Substitutions in an antibody Fv modelled against a phage protein

The starting design is an antibody Fv whose heavy-chain loops lie across a helix and a neighboring strand of the target, a phage protein, while its light chain reaches further strands.

Target sequence: MLTTVYLILSICNGHSCDFKGLEEFTGSKENAIQVCQIARQDYPASDDIQCYFKTEDSDGVYFDSVDGQYEIIIDKD

Starting design: VH: EVQLVQSGAEVKKPGESLKISCKGSGYTFTNGIIGWVRQMPGKGLEWMGIIMIVVDDIRYSPSFQGQVTISADKSITTAYLQWSSLKASDTAMYYCARDRIGGRVDGLDLWGQGTLVTVSS VL: DIVMTQTPLSSPVTLGQPASISCRSSQSLVDELGYIALSWLQQRPGQPPRLLIYEVSNRVSGVPDRFSGSGAGTDFTLKISRVEAEDVGVYYCMQRTKYPYTFGGGTKVEIK

Computed backbone of the complex, before any changes:
Amino acid sequence: MLTTVYLILSICNGHSCDFKGLEEFTGSKENAIQVCQIARQDYPASDDIQCYFKTEDSDGVYFDSVDGQYEIIIDKD
Amino acid sequence: EVQLVQSGAEVKKPGESLKISCKGSGYTFTNGIIGWVRQMPGKGLEWMGIIMIVVDDIRYSPSFQGQVTISADKSITTAYLQWSSLKASDTAMYYCARDRIGGRVDGLDLWGQGTLVTVSS
Amino acid sequence: DIVMTQTPLSSPVTLGQPASISCRSSQSLVDELGYIALSWLQQRPGQPPRLLIYEVSNRVSGVPDRFSGSGAGTDFTLKISRVEAEDVGVYYCMQRTKYPYTFGGGTKVEIK
């Protein structure tokens, strides 16, 4: 199944994180894993780059990592 | 050593086809994104579209959707921009530019030398 | 499409004096994550474009520190603190925050 995938860098200090969108592309989960591995080659080991699927409803924008371990929630309020 | 080398200038007539090339060297081509930019004579820059090589994801600007074809051949580290039927209004300089997947530098950090396409009767 | 409006269209500058170039977007360039994909390109006469500044204010390696970028929301500025002869050319802002990506119309910097 092909969908829009977002490469997102997170930099956390404790539980407080800043996020930076690096790329977006159309691909499968397998494509996302491949692209994220390439992207990590350019960053220090301490940086966290993950690939996300985006969904959106009236309450917010949701980024769920392709490995299922992380979620970024942006409230629209 | 890291470079994008474009094919030479073209002089064509309306209705002819054309395929111009952009060859990458000095880096892992398949890990990159190649974008195409048009510059009409005396005018500014226009984004035409991009290809993310590793997953063959192609995105066109709406203004160029259906007007050109973007493609790549990984085996010879080359991206292409192609017209099936040229118009006089296609006369322009065409640049390819590289973006790296996930790179810290935001977009188009390496540019080809340009390919001048002249379409006239 | 996000329209990028540059002013001035032409900036003749005495050698060694500052230049300031404005870029305004038709809508906010801040995405859902707070990211702003605003870049500045330089095109010297007869040359391909060259990336100078990315993410509003970050200089690409090898770009002189007389170039600085700033701005937020919809208003962005490129400054050259002391214009040198090699700075002659056309400068473009470019946004990648929202598809399709778009360029400003360009600002020509020249020595008077």
């Amino acid at each position: 199944m092909l969908t829009t995938v977002y490469l997102i860098l997170s930099i956390c200090n404790g539980h407080s994180c800043d996020f930076k969108g690096l790329e977006e592309f159309t691909g499968s989960k397998e494509n996302a894993i491949q692209v994220c591995q390439i992207a990590r080659q350019d960053y220090p080991a301490s940086d966290d780059i993950q690939c996300y699927f985006k969904t959106e409803d009236s309450d917010g924008v949701y980024f769920d990592s392709v490995d299922g371990q992380y979620e970024i929630i942006i409230d629209k309020d | 050593e890291v470079q994008l080398v474009q094919s030479g200038a073209e002089v064509k007539k309306p209705g002819e086809s054309l395929k111009i090339s952009c060859k990458g060297s000095g880096y892992t081509f398949t890990n990159g994104i190649i974008g195409w930019v048009r510059q009409m004579p005396g005018k500014g820059l226009e984004w035409m579209g991009i290809i993310m090589i590793v997953v063959d994801d192609i995105r066109y600007s709406p203004s160029f959707q259906g007007q050109v074809t973007i493609s790549a051949d990984k085996s010879i580290t080359t991206a292409y921009l192609q017209w099936s039927s040229l118009k006089a209004s296609d006369t322009a300089m065409y640049y390819c530019a590289r973006d790296r997947i996930g790179g810290r530098v935001d977009g188009l950090d390496l540019w080809g030398q340009g390919t001048l396409v002249t379409v006239s009767s | 499409d996000i329209v990028m409006t540059q002013t001035p269209l032409s900036s003749p500058v005495t050698l060694g004096q500052p230049a300031s170039i404005s870029c305004r977007s038709s809508q906010s360039l801040v995405d859902e994550l707070g990211y702003i994909a605003l870049s500045w390109l330089q095109q010297r006469p007869g040359q391909p474009p060259r990336l100078l500044i990315y993410e509003v204010s970050n200089r690409v390696s090898g770009v002189p520190d007389r170039f600085s970028g700033s701005g937020a929301g919809t208003d962005f500025t490129l400054k050259i603190s002391r214009v040198e002869a090699e700075d002659v050319g056309v400068y473009y802002c470019m946004q990648r925050t929202k598809y399709p990506y778009t360029f400003g119309g360009g600002t020509k910097v020249e020595i008077k």

Numbering runs sequentially along each chain. Heavy CDR-H2 covers target Phe25 and Thr26, and CDR-H3 meets target Ile38, Asp42 and Tyr43. Light Leu33 rests on a hydrophobic patch, while light Glu32 and Glu55 pair with target Lys54 and Lys20. All structures and effects of substitutions described here are computed rather than measured.

Variant 1 combines heavy Asp99→Arg and Ile101→Phe. The aspartate sits near the like charge of target Glu23, and the isoleucine touches target Ile38. Predicted binding is improved, and this becomes the current lead. Heavy Arg99 forms a salt bridge with target Glu23 and bonds to the target Leu22 backbone, while heavy Phe101 spans target Val35 and Ile38. Relief of repulsion and broader packing may both contribute.

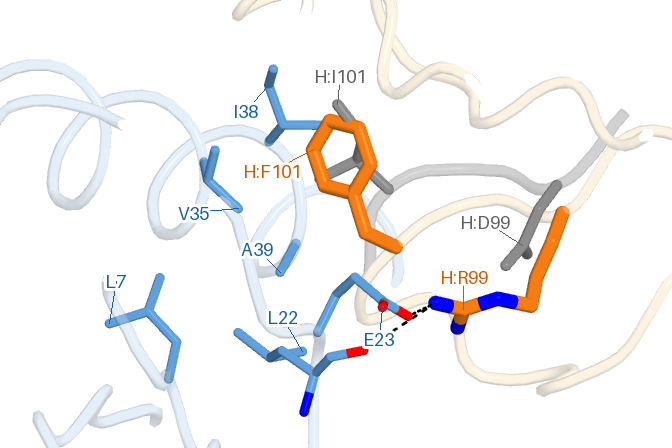
Heavy Asp99→Arg and Ile101→Phe, old side chains gray and new ones orange, with target Glu23, Val35 and Ile38 in blue. Dashes in these pictures mark polar contacts in a single prediction; the text follows the consensus of the predictions, so the two can differ.

Variant 2 makes heavy Asn31→Phe and Asp57→Asn. The asparagine touches target Ile38; the aspartate lies against target Phe25 and bonds to the Thr26 backbone. Predicted binding is essentially unchanged, so the lead stays. Heavy Phe31 contacts target Ile38 and Gln41, and heavy Asn57 keeps the aspartate's contacts, suggesting that these do not require a charge.

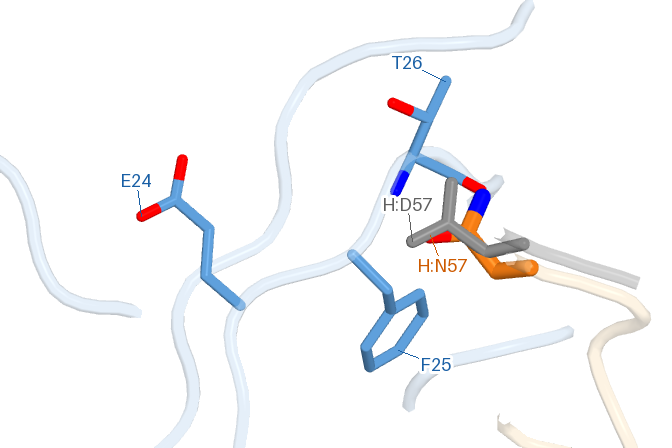
Heavy Asp57→Asn beside target Glu24, Phe25 and Thr26.

Variant 3 introduces heavy Gly102→Phe and Arg104→Ser. Both old residues bond through their backbones, the glycine to target Tyr43 and the arginine to target Lys20 and Asp42. The calculation favors the pair, which is carried forward. Heavy Phe102 settles among target Leu7, Ile8, Leu9, Lys20, Glu23 and Ala39, while heavy Ser104 bonds to target Asp42 and touches Tyr43. Filling this largely hydrophobic pocket is a plausible cause, although the serine may share the credit.

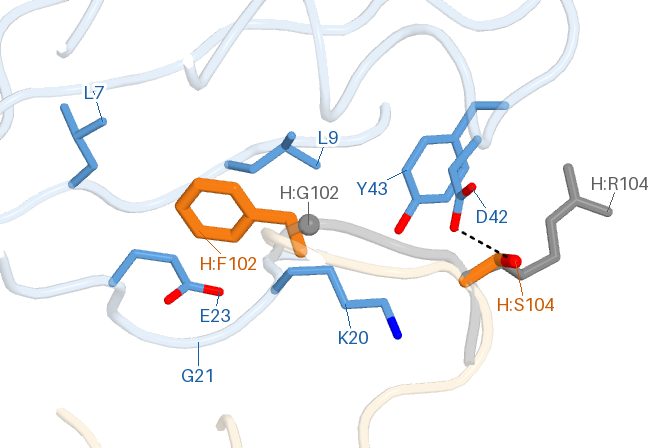
Heavy Gly102→Phe and Arg104→Ser with target Leu7, Leu9, Asp42 and Tyr43.

Variant 4 carries heavy Asn31→Leu and Arg99→His. The asparagine touches target Ile38 and bonds to Gln41; the arginine pairs with target Glu23. The modelled interaction gets much weaker. Leucine retains only the packing, and histidine merely grazes the glutamate, so the loss of these polar interactions is the likely cost.

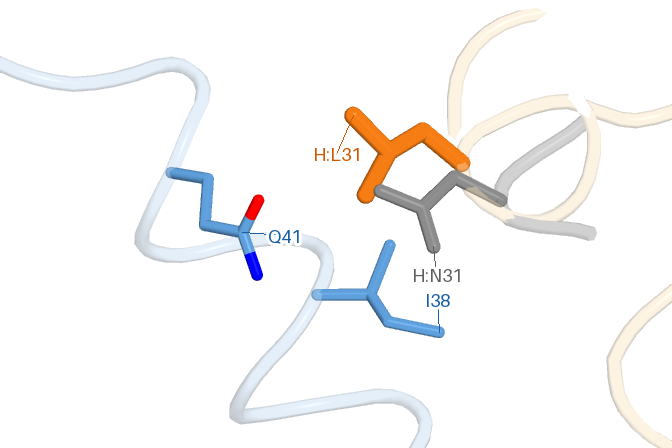
Heavy Asn31→Leu beside target Ile38 and Gln41.

Variant 5 makes light Gly34→Asp and Thr97→Gln, at positions without consistent target contact. It is predicted to bind more tightly and becomes the current lead. Neither new side chain engages the target steadily either, so the contacts do not explain the gain.

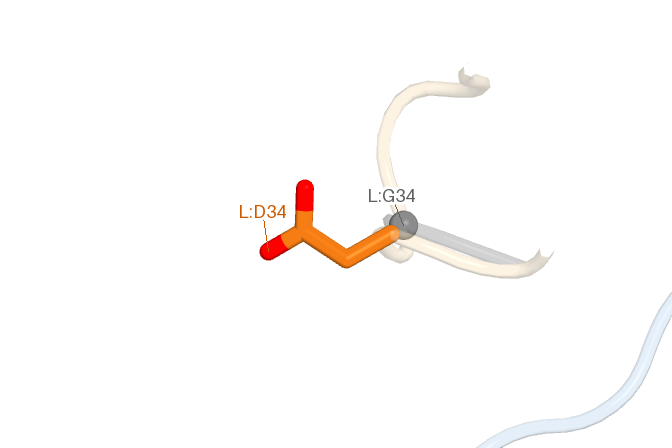
Light Gly34→Asp, with no target residue near enough to draw.

Variant 6 pairs heavy Phe102→Asp, in the pocket, with heavy Val105→Tyr, where valine just brushes target Asp42. Predicted binding is sharply reduced. The aspartate only skims target Ala39, Asp42 and Tyr43, and the tyrosine finds no steady partner. A short, charged side chain probably cannot replace a ring among the target's leucines.

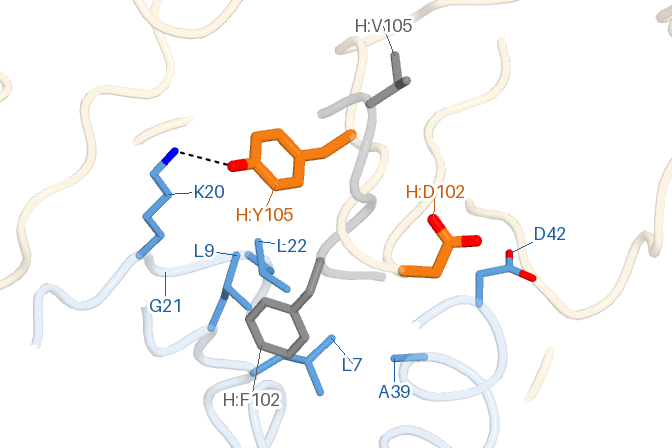
Heavy Phe102→Asp and Val105→Tyr with target Leu7, Leu9, Ala39 and Asp42.

Variant 7 combines heavy Arg59→Ser and Phe102→Val. The arginine pairs with target Glu24 and bonds to Thr26, while the phenylalanine fills the pocket. The calculation strongly disfavors this variant. Serine makes only glancing contacts, and valine lies against target Asp42 instead of the pocket lining. Both seem too short for the original interactions.

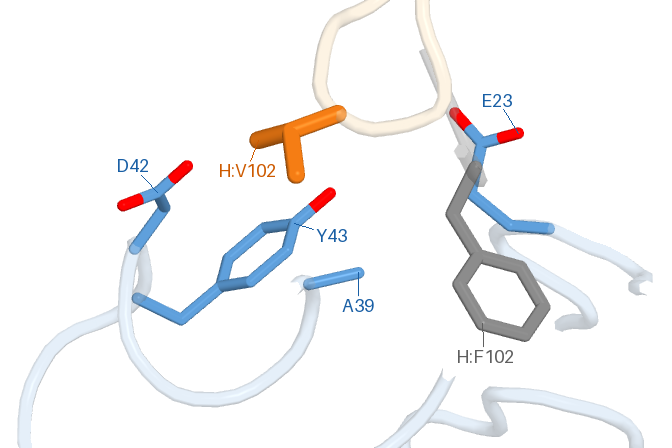
Heavy Phe102→Val near target Ala39, Asp42 and Tyr43, with the old binder superposed on the new pose.

Variant 8 makes heavy Asn31→Gln and Gly103→Ile. The asparagine contacts target Ile38 and Gln41, and the glycine backbone bonds to target Lys20. It is predicted to bind more weakly. Glutamine preserves its predecessor's contacts, but isoleucine loses the backbone bond, and heavy Ser104 loses a hydrogen bond to target Asp42. A branched side chain may distort this part of the loop.

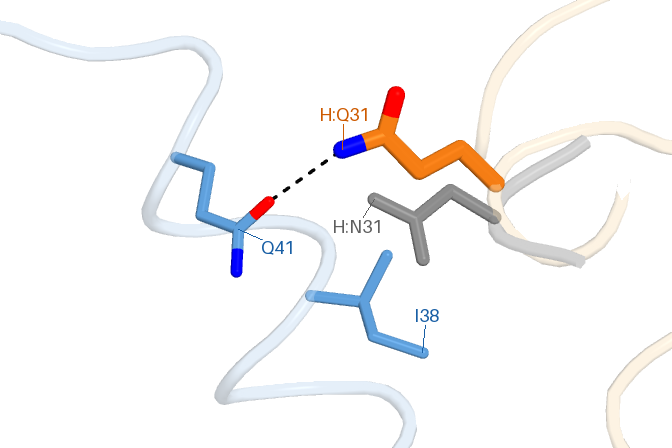
Heavy Asn31→Gln beside target Ile38 and Gln41.

Variant 9 introduces light Glu32→Gly and Tyr35→Phe. The glutamate pairs with target Lys54 and touches Val61; the tyrosine rests on target Lys20 and Gly21. Together they are predicted to be very damaging. Phenylalanine keeps the ring contacts, whereas glycine hardly reaches the target, making the missing salt bridge the likelier cause.

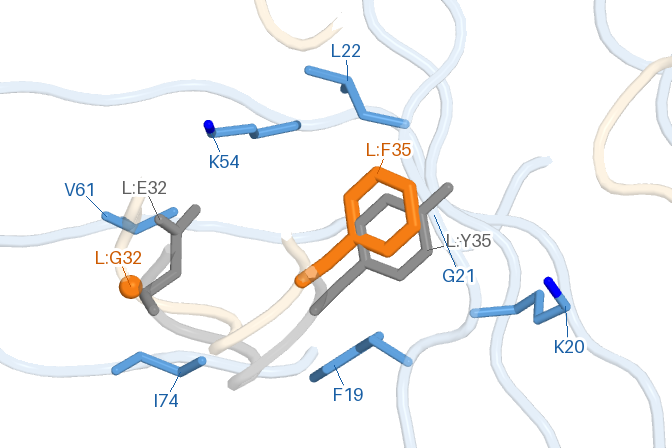
Light Glu32→Gly and Tyr35→Phe with target Lys20, Gly21, Lys54 and Val61.

Variant 10 carries heavy Val55→Glu, where valine meets target Phe25 and Asn31, and heavy Phe102→Asn in the pocket. Predicted binding is greatly reduced. The Fv cannot be placed reliably, so new contacts cannot be read. Putting polar groups at two nonpolar contact points is a possible explanation.

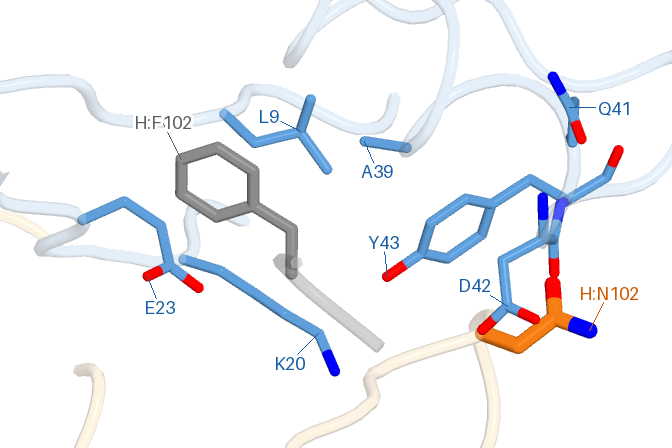
Heavy Phe102→Asn superposed on the earlier pose, near target Leu9, Glu23 and Ala39.

Variant 11 makes heavy Val54→Tyr and Phe102→Tyr, replacing a contact with target Ile38 and the ring in the pocket. The modelled interaction gets far weaker. Yet heavy Tyr54 keeps its contact and bonds to target Gln34, while heavy Tyr102 stays in the pocket, bonding to the backbones of target Leu7 and Glu23. The contacts do not explain this result, though crowding or hydroxyl burial might.

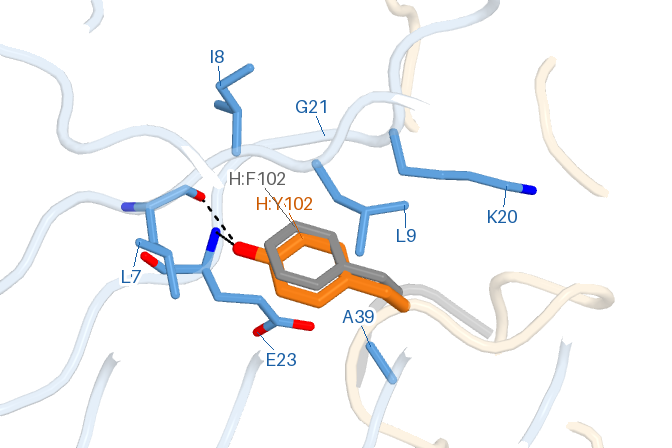
Heavy Phe102→Tyr among target Leu7, Ile8, Leu9 and Glu23.

Variant 12 pairs heavy Arg99→Phe with light Tyr35→Phe. The arginine bridges to target Glu23, and the tyrosine covers target Lys20 and Gly21. This is disfavored by the calculation. Light Phe35 again preserves the packing, but heavy Phe99 has no lasting contact, which points toward the lost charge pair.

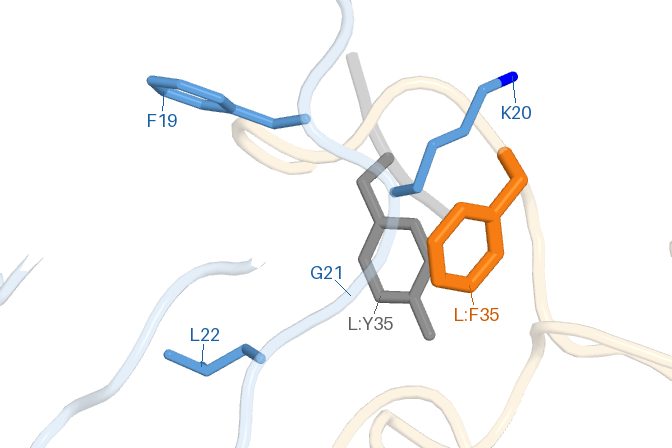
Light Tyr35→Phe beside target Lys20 and Gly21.

Variant 13 combines heavy Ile33→Met and Gly103→Tyr. The isoleucine grazes target Glu23, and the glycine backbone bonds to target Lys20. Predicted binding is reduced. Methionine stays peripheral, while tyrosine exchanges the backbone bond for contact with target Asp42. As in variant 8, the bond may depend on a conformation that suits glycine.

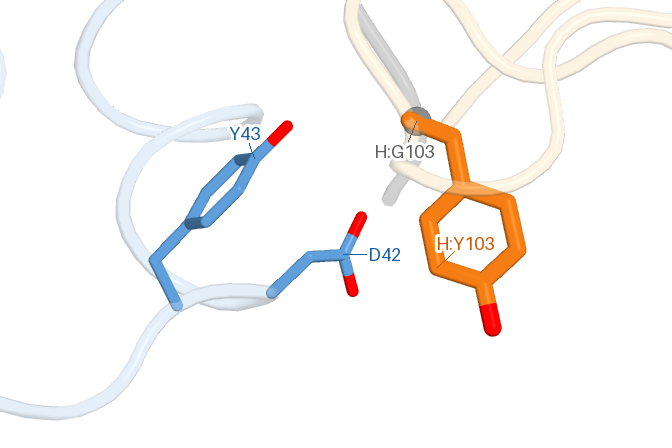
Heavy Gly103→Tyr near target Asp42 and Tyr43.

Variant 14 introduces heavy Met52→Tyr and light Glu55→Tyr. The methionine lies against target Phe25, and the glutamate pairs with target Lys20. The variant is predicted to bind far more weakly, and no dependable arrangement of the complex emerges. Added bulk, the missing charge or both could be responsible.

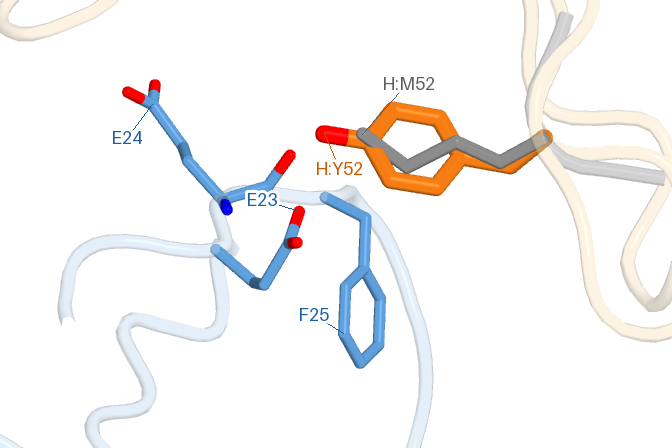
Heavy Met52→Tyr superposed on the earlier pose, beside target Glu23, Glu24 and Phe25.

Variant 15 makes heavy Val105→Ile and light Glu32→Gly. The valine brushes target Asp42, and the glutamate engages target Lys54 and Val61. The pair is strongly disfavored by the calculation. Neither replacement holds a target contact, and heavy Ser104 loses some of its own. Taken with variant 9, this suggests that the glutamate matters, although it is never changed alone.

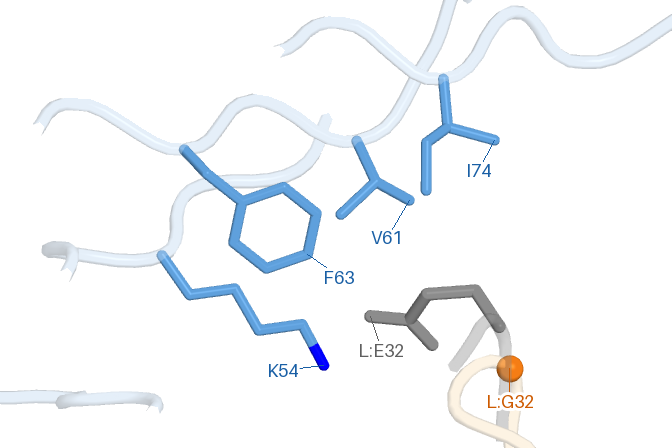
Light Glu32→Gly with target Lys54, Val61, Phe63 and Ile74.

Variant 16 carries heavy Phe102→Lys and Gly103→Trp, replacing the pocket ring and the residue bonded to target Lys20. These substitutions are predicted to be highly damaging. The pose is too uncertain to interpret, but a charge at the pocket and a bulky neighbor plausibly spoil the loop's fit.

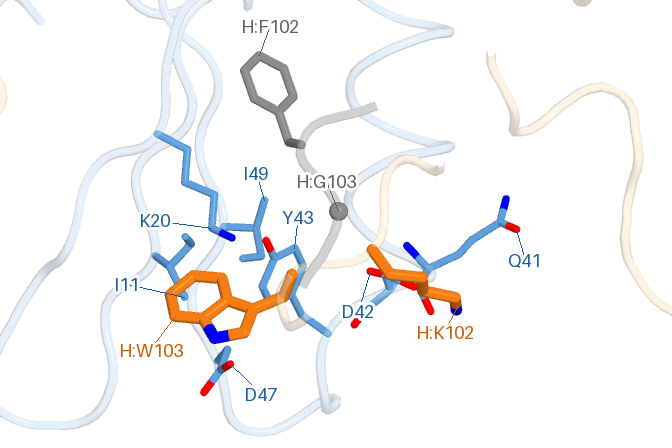
Heavy Phe102→Lys and Gly103→Trp superposed on the earlier pose, near target Lys20, Asp42 and Tyr43.

The best design overall is variant 5, with predicted binding greatly improved over the start. It carries heavy Asp99→Arg, Ile101→Phe, Gly102→Phe and Arg104→Ser, plus light Gly34→Asp and Thr97→Gln.

Final design: VH: EVQLVQSGAEVKKPGESLKISCKGSGYTFTNGIIGWVRQMPGKGLEWMGIIMIVVDDIRYSPSFQGQVTISADKSITTAYLQWSSLKASDTAMYYCARRRFFGSVDGLDLWGQGTLVTVSS VL: DIVMTQTPLSSPVTLGQPASISCRSSQSLVDELDYIALSWLQQRPGQPPRLLIYEVSNRVSGVPDRFSGSGAGTDFTLKISRVEAEDVGVYYCMQRQKYPYTFGGGTKVEIK

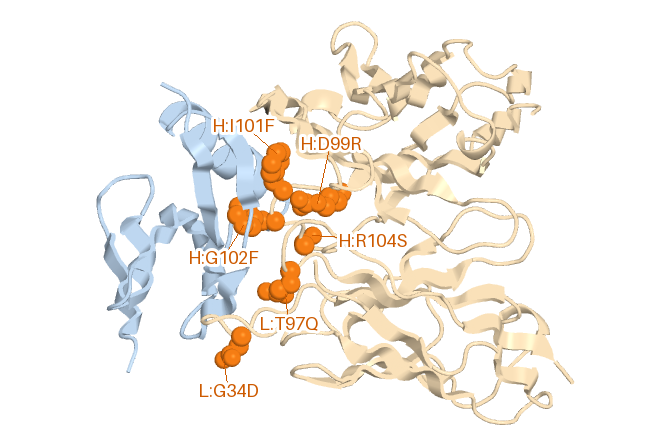
The final complex, target pale blue and binder pale orange, with side chains that differ from the start as orange spheres.

Because the substitutions come in pairs, individual roles remain inferences. The predictions favor a CDR-H3 with phenylalanine at heavy 102 in the pocket by target Leu7, Ile8 and Leu9, flanked by heavy Phe101, a flexible Gly103 and a small, polar Ser104. Nonpolar heavy Met52, Val54 and Val55 and light Leu33 extend the packing. Around them the predictions favor complementary charges: heavy Arg59, Arg99 and Arg100 face target Glu24, Glu23 and Asp42, and light Glu32 and Glu55 face target Lys54 and Lys20. They argue against breaking those pairs where tested, adding bulk at heavy 103, or giving heavy 102 a smaller, charged or more polar side chain, even tyrosine.